Residue replacements in a minibinder against a plant leucine-rich repeat protein

The target was a leucine-rich repeat-containing N-terminal plant-type domain-containing protein from rosids, and the sequence used may represent just one of its domains.

Target sequence: MNLAVSYTFVLTTYVVFNLIFGLSSTMPVHSSYQIKVFFPEERDALMQIRDSVSSTLDLHGNWTGPPCNQNLGRWAGIICSNWHVVGLVLEGIQLTGSLPPTFLQNISFLANLSFRNNSIYGPLPNLSNLVSLESVFFSYNRFTGPIPSEYIELPNLKQLELQQNYLDGEIPPFDQPTLTLFQCVL

The starting binder had 70 residues: MKIFLILKRKDGKSQYIVSARKGDEVKVLFDKKYDKPLKPSDIKITRDGDNVYVTLEGKRYRYDLRELDL

Backbone model:
């Protein structure tokens, strides 16, 4: 993982240090802080979704190359910030299939997740350790089984929409102070 | 006919909305606000035939779906 360090802060500190202490030579410009074009682990996670579902949108044709160019999402439905995937929003494209057993954990900056209004079946996905998640919209699909109890551990969850599925079981004890909207069908 | 739950929370207050939907028609059965931050799991909603029962904060409410104009 390439840990981002403030380019301006590091460069400013380095220049000031050399002026004060008289340590000056040919300075390699920014080699230690070069930003990667994309994060392969995020791309590979997205490709698991692409390969597990069919849709009216040609994901195989569209989802090629890097997902992000800095803040620009290059893939349909993908929202980016600082080279990271922060949004996965695939709504109303007749997604059909089941989600992979483990697929989202490597998209660790994911904040907005939506599969609203599709035909996805099987269990709701594992969202453990996605600490940046704020909005999760799974409504209007064919999801089955219970609401995963681990969703109560999502520390920044603001909105959760689960209505119009085939879920069962009890509603977990969501206690997040951030939660402002919860919807389900009984 | 399907039964929907909406919980909204803001400024330490909670609002529960329970509604019945048939096609594009929606009829609100229960709409109550509380001056505390209640959880989605604090409401119990059950259906027995044409009756919907809502239990929240120690009170139980009954709604007869046949009395809706649907």
């Amino acid at each position: 993982m390439n840990l981002a360090v403030s380019y301006t802060f590091v460069l400013t500190t380095y220049v000031v240090f050399n002026l004060i202490f008289g340590l000056s030579s040919t300075m390699p410009v920014h080699s230690s802080y070069q930003i990667k074009v994309f994060f392969p682990e995020e791309r590979d996670a997205l490709m698991q979704i692409r390969d597990s579902v069919s849709s009216t949108l040609d994901l195989h044709g569209n989802w090629t190359g890097p997902p992000c160019n800095q803040n620009l999402g290059r893939w349909a439905g993908i929202i980016c910030s600082n080279w990271h995937v922060v949004g996965l929003v695939l709504e109303g494209i007749q997604l059909t299939g089941s989600l992979p057993p483990t697929f989202l954990q490597n998209i660790s900056f994911l904040a907005n997740l939506s599969f609203r209004n599709n035909s996805i079946y099987g269990p709701l996905p594992n969202l453990s350790n996605l600490v940046s998640l704020e909005s999760v919209f799974f409504s209007y699909n064919r999801f089955t089984g219970p609401i995963p109890s681990e969703y109560i551990e999502l520390p920044n969850l603001k909105q959760l929409e689960l209505q119009q599925n085939y879920l069962d079981g009890e509603i977990p004890p969501f206690d997040q102070p951030t939660l402002t909207l919860f919807q389900c069908v009984l | 006919m399907k039964i929907f739950l909406i919980l909204k929370r803001k400024d330490g207050k909670s609002q529960y909305i329970v509604s019945a939907r048939k096609g594009d028609e929606v009829k609100v059965l229960f709409d109550k606000k509380y001056d505390k931050p209640l959880k989605p799991s604090d409401i119990k909603i059950t259906r027995d035939g044409d009756n919907v029962y809502v239990t929240l904060e120690g009170k139980r409410y009954r709604y007869d779906l046949r009395e809706l104009d649907l």

The site lay at the target's C-terminal end, on a strand running from L181 to L186 and on nearby loop residues, including Q164, I171, P173, F174, D175, Q176, L179 and T180. In the starting model, the binder's first strand paired with the target's strand through backbone hydrogen bonds, while binder loop residues 39 to 41 rested against the target's loop. However plausible they appear, the structures and binding effects described here were computed, and none was measured.

Round 1. The replacement R9→V removed an arginine from the binder's first strand. Its side chain had hydrogen-bonded to the backbone of target Q176, and its own backbone had paired with target T180. The variant scored below the starting design and was dropped. It could not be placed reliably on the target, so its contacts were unknown. Valine cannot make the side-chain bond to Q176, on which the starting interface may have depended.

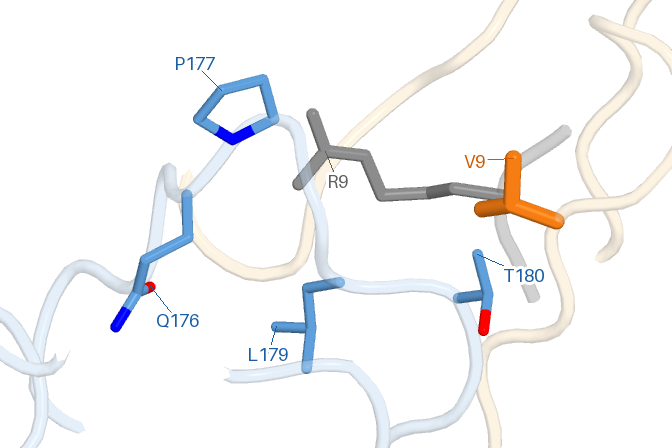
R9→V near target Q176, L179 and T180, with the old side chain in gray, the new one in orange and target residues in blue. Each close-up shows one of several predicted models, with close polar atoms joined by dashes; some don't hold up in repeat predictions, and the text doesn't count them.

Round 2. K39→E and P40→A were made together in the binder's loop, where K39 had lain against target F174 and D175, and P40 against F174, L179 and F182. The pair was predicted to be very harmful and was discarded. No dependable model of the complex emerged. Glutamate might be repelled by D175, and alanine offers less nonpolar surface and rigidity than proline, but the two effects could not be separated.

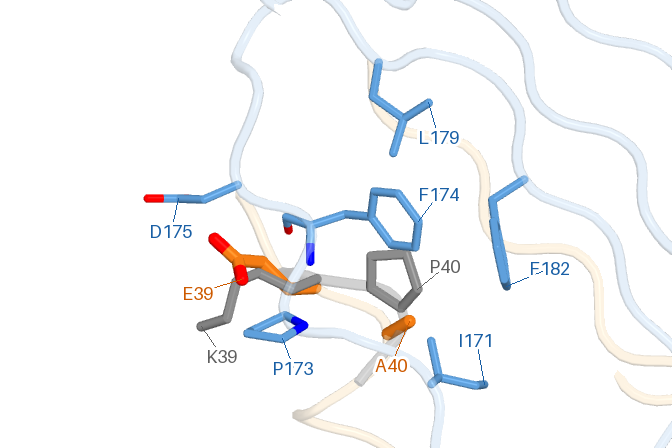
K39→E and P40→A, laid onto the earlier design's pose, near target F174, D175, L179 and F182.

Round 3. K8→D was combined with P40→L. Binder K8 had only grazed target T180 and L181, whereas P40 had sat against the hydrophobic cluster of F174, L179 and F182. This variant scored far below the starting design, and its position on the target was uncertain. Leucine may have fitted the proline's space badly, or aspartate, a poor strand former, may have unsettled the pairing strand.

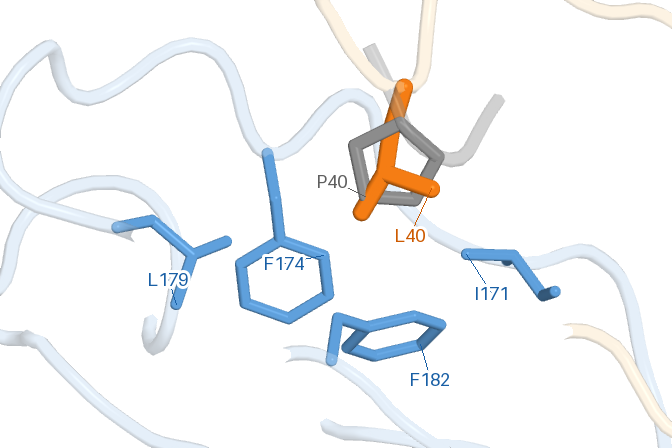
P40→L beside target I171, F174, L179 and F182.

Round 4. L5→Q altered a binder strand residue that had both touched target C184 and bonded to its backbone. The replacement was expected to hurt binding and was not kept. The model gave no trustworthy arrangement of the two chains. A polar amide was probably ill suited to the nonpolar surface around C184.

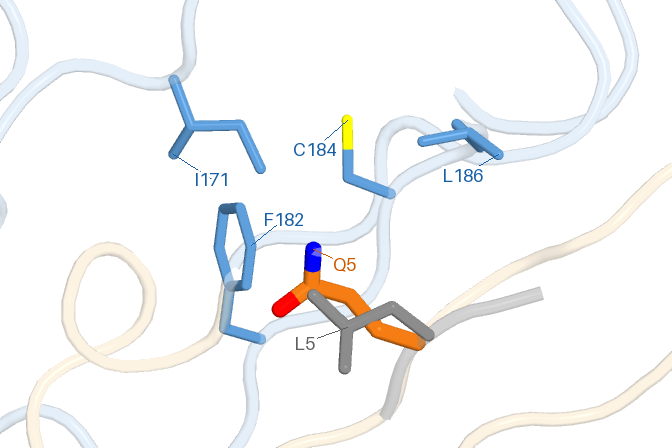
L5→Q among target I171, F182, C184 and L186.

Round 5. R9→E reversed the charge of the binder residue that had bonded to target Q176 and T180. A large drop in predicted binding followed, and the starting design stayed in place. The complex again could not be modelled with confidence. Glutamate cannot donate a hydrogen bond to a backbone carbonyl, and its charge might have been unwelcome near target D175, which could explain why it fared worse than valine.

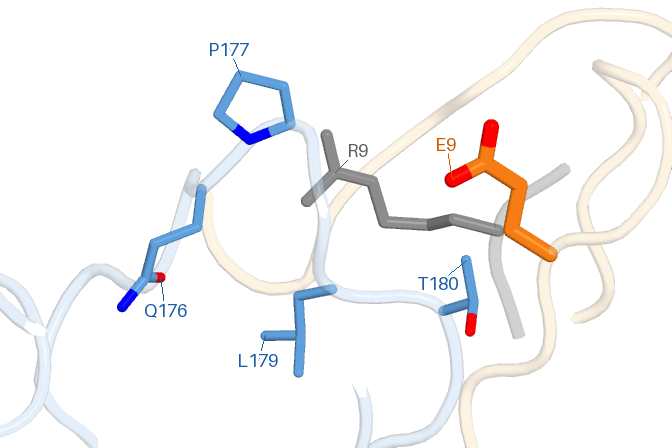
R9→E near target Q176, P177, L179 and T180.

Round 6. F4→G and I6→L changed one face of the binder's first strand. F4 had rested on target Q163, Q164 and V185, and I6 on Q183. The variant scored far above the starting design and became the best design so far. G4 made only faint contact with C184 and V185, while L6 still met Q183. Binder K2 gained contact with V185, and R21 exchanged its hydrogen bond to target Y140 for packing against Q164. Binder L5 lost its side-chain contact with C184, and S41 left I171. Removing the bulky ring may have let the strands settle together, although neither replacement was tested alone.

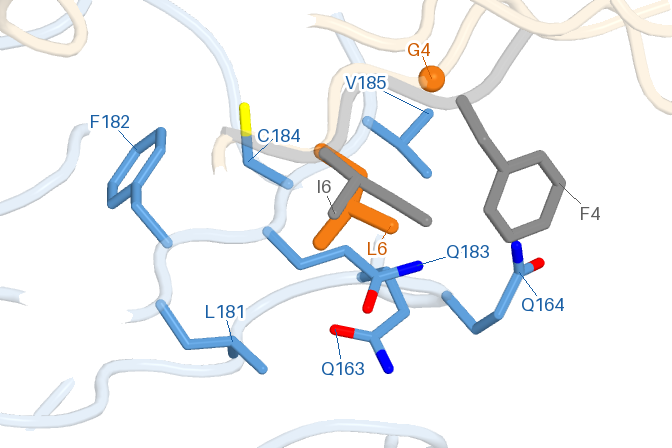
F4→G and I6→L opposite target Q163, Q164, Q183 and V185.

Round 7. L5→Y was made in this new background, where binder L5 touched target F182 and paired with the backbone of C184. Tyrosine was predicted to be harmful, so leucine stayed. Y5 preserved both contacts and reached I171, and binder K2 picked up L186, but binder R21 and I45 parted from Q164 and L186, respectively. As with glutamine, a polar group may have suited this hydrophobic patch poorly, and the ring may also have been too large.

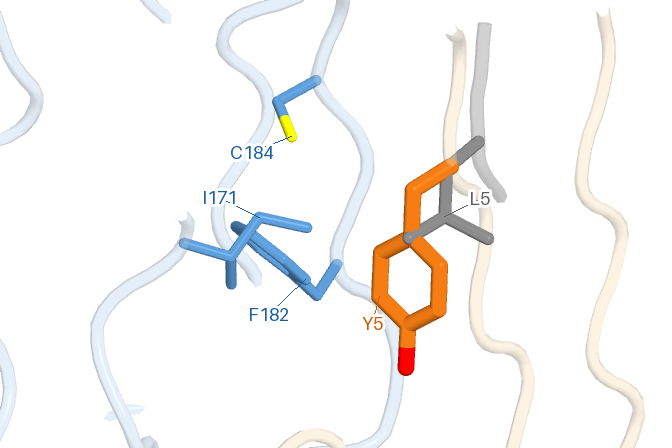
L5→Y beside target I171, F182 and C184.

Round 8. L6→F enlarged the binder side chain lying against target Q183. The result scored below the best design so far and was set aside. F6 touched L181 as well as Q183, and binder L5 reached I171, while I45 lost L186. These contacts did not clearly explain the decline, though the ring may have crowded the paired strands.

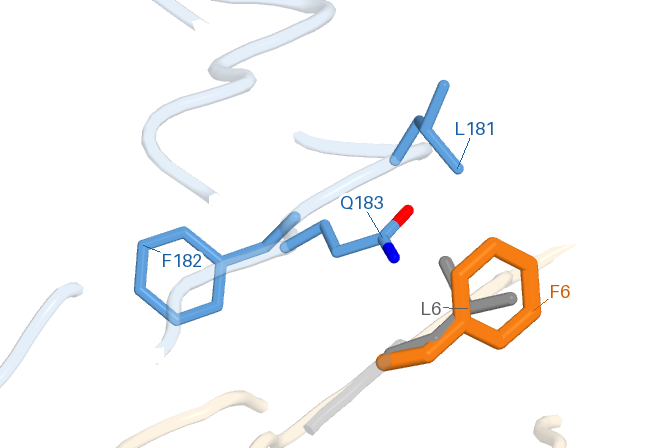
L6→F opposite target L181, F182 and Q183.

Round 9. L7→P replaced a binder residue whose backbone had hydrogen-bonded to target F182. Proline was expected to hurt binding severely and was rejected. No credible docked structure was obtained. Proline lacks an amide hydrogen and distorts strands, so it probably broke the pairing near its middle.

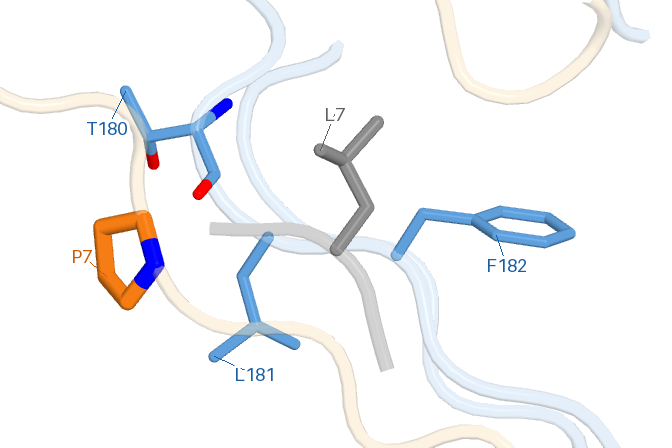
L7→P, laid onto the earlier design's pose, near target T180, L181 and F182.

Round 10. R9→V was tried again, now alongside G4 and L6. Binder R9 still bonded to the backbones of target Q176 and T180, and it also leaned on T180. Here valine was predicted to be helpful, and it was carried forward. V9 gave up Q176 but kept both contacts with T180. Binder S41 gained a backbone hydrogen bond with F174, L5 reached I171 and K2 reached L186, while R21 lost Q164 and I45 lost L186. Valine favors strands, an advantage that perhaps emerged only once the interface could do without the arginine's bond.

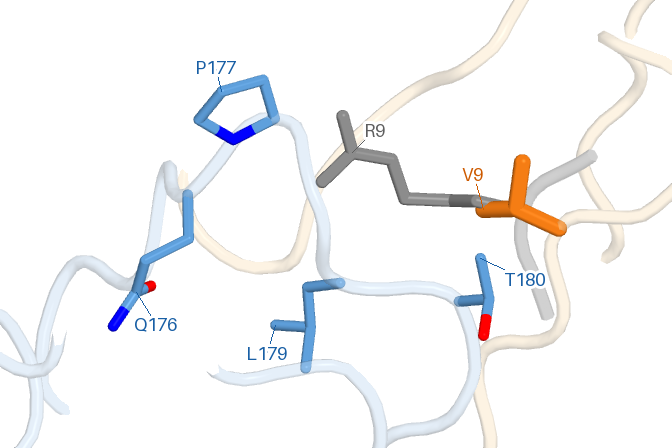
R9→V beside target Q176, P177, L179 and T180.

Round 11. L5→F and P40→H introduced two aromatic side chains into the binder. L5 had contacted target I171, F182 and C184, and P40 had contacted F174, L179 and F182. Together they scored far below the best design so far, and neither was kept. F5 reproduced leucine's contacts. H40 traded L179 for I171 and bonded to the backbone of F174, while neighboring S41 lost both its contact with P173 and its side-chain bond to F174. The two rings may have overfilled the same patch and displaced the loop, but the blame could not be assigned to either one.

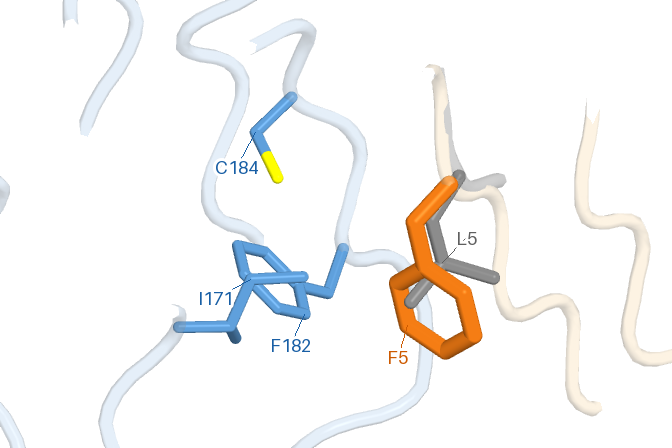
L5→F near target I171, F182 and C184.

Round 12. S41→Y replaced a binder serine that had touched target P173 and bonded to the backbone of F174 through both its hydroxyl and its own backbone. The prediction was that this would be very harmful, and serine was retained. Y41 still touched P173 but made neither hydrogen bond. The large ring probably held the two loops too far apart.

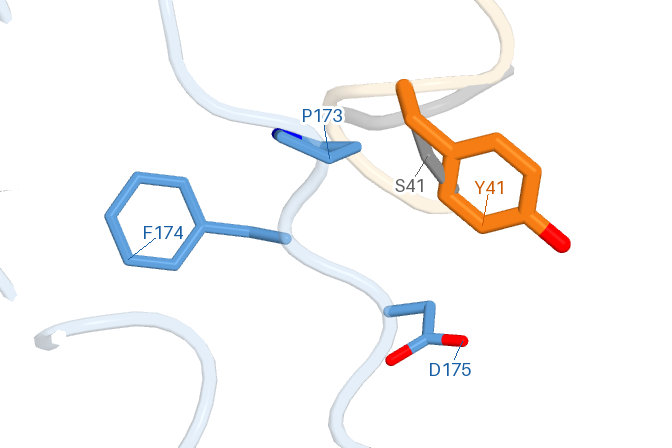
S41→Y beside target P173, F174 and D175.

Round 13. L7→Y changed a binder position that had engaged the target only through backbone pairing with F182. Tyrosine was expected to help, and the variant became the best design so far. Y7 kept the pairing and added packing against T180 and F182. Binder R21 returned to Q164, and K39 gained a hydrogen bond to the backbone of D175. The broad ring plausibly covered surface that leucine had left bare.

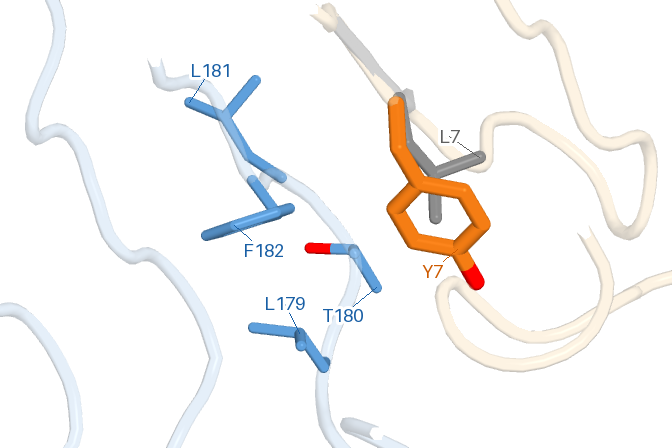
L7→Y near target L179, T180, L181 and F182.

Round 14. Y7→M exchanged the binder's ring, which lay on target T180 and F182, for a flexible chain. Methionine scored below tyrosine and was not adopted. M7 kept the same partners and the backbone bond, and binder K8 gained contact with L181, so the contacts alone did not account for the loss. A rigid aromatic ring may simply have fitted F182 better.

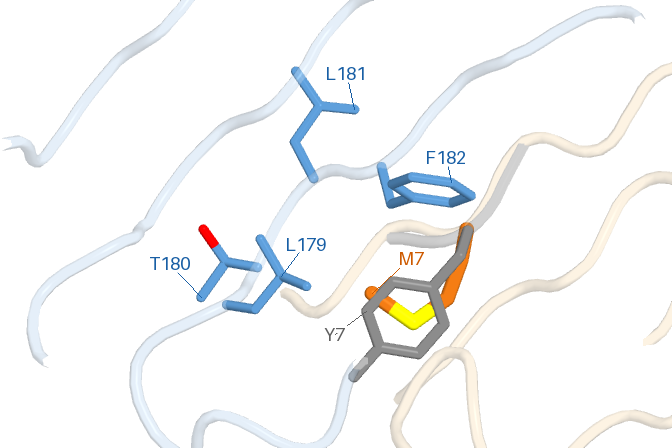
Y7→M beside target L179, T180, L181 and F182.

Round 15. Y7→P altered the same binder residue, with its packing on target T180 and F182 and its backbone bond to F182. It was predicted to be highly harmful and was discarded. The binder's placement became uncertain, as in round 9, most likely because proline again interrupted the strand pairing.

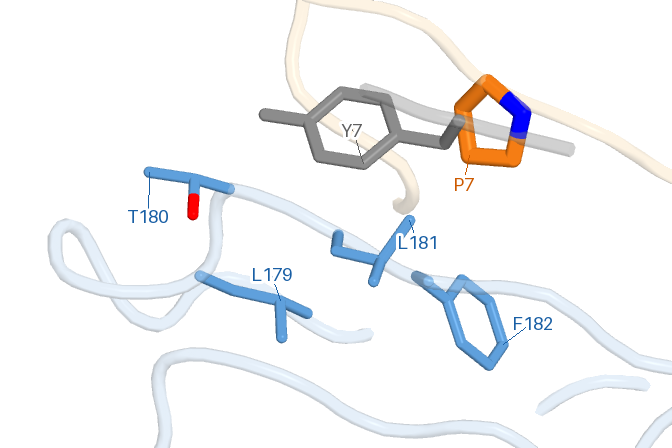
Y7→P near target L179, T180, L181 and F182.

The best design overall came from round 13 and carried F4→G, I6→L, L7→Y and R9→V. It scored far above the starting design, and its interface was predicted with confidence.

Final sequence: MKIGLLYKVKDGKSQYIVSARKGDEVKVLFDKKYDKPLKPSDIKITRDGDNVYVTLEGKRYRYDLRELDL

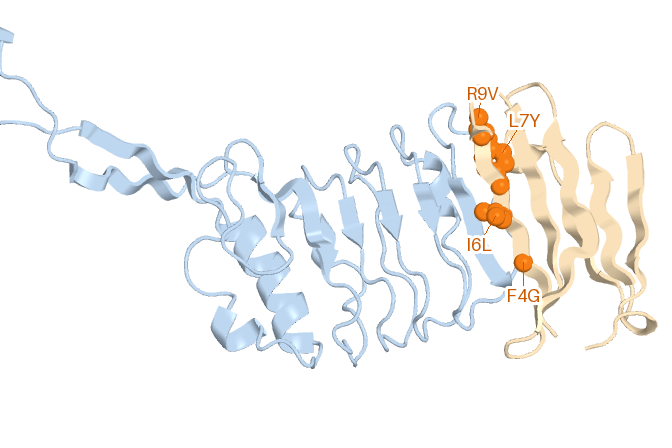
The final complex, with the target in pale blue, the binder in pale orange and the side chains that differ from the start as orange spheres.

Taken together, the predictions favored an unbroken binder strand, with positions 3, 5, 7 and 9 pairing with the backbones of target L186, C184, F182 and T180. Along it, they preferred leucine at 5 against I171 and F182, tyrosine at 7 over T180 and F182, and glycine at 4 together with leucine at 6. Valine at 9 was favored only after the changes at 4 and 6. Binder K2 and R21 added contacts with V185 and L186 and with Q164, respectively. In the binder's loop, the models favored a small hydrogen-bonding serine at 41 against F174. They also favored keeping K39 beside D175 and P40 on F174 and L179, although those two were changed only in paired replacements. The predictions argued against proline at 7, polar or bulky side chains at 5, large rings at 6 and 41, and a negative charge at 9.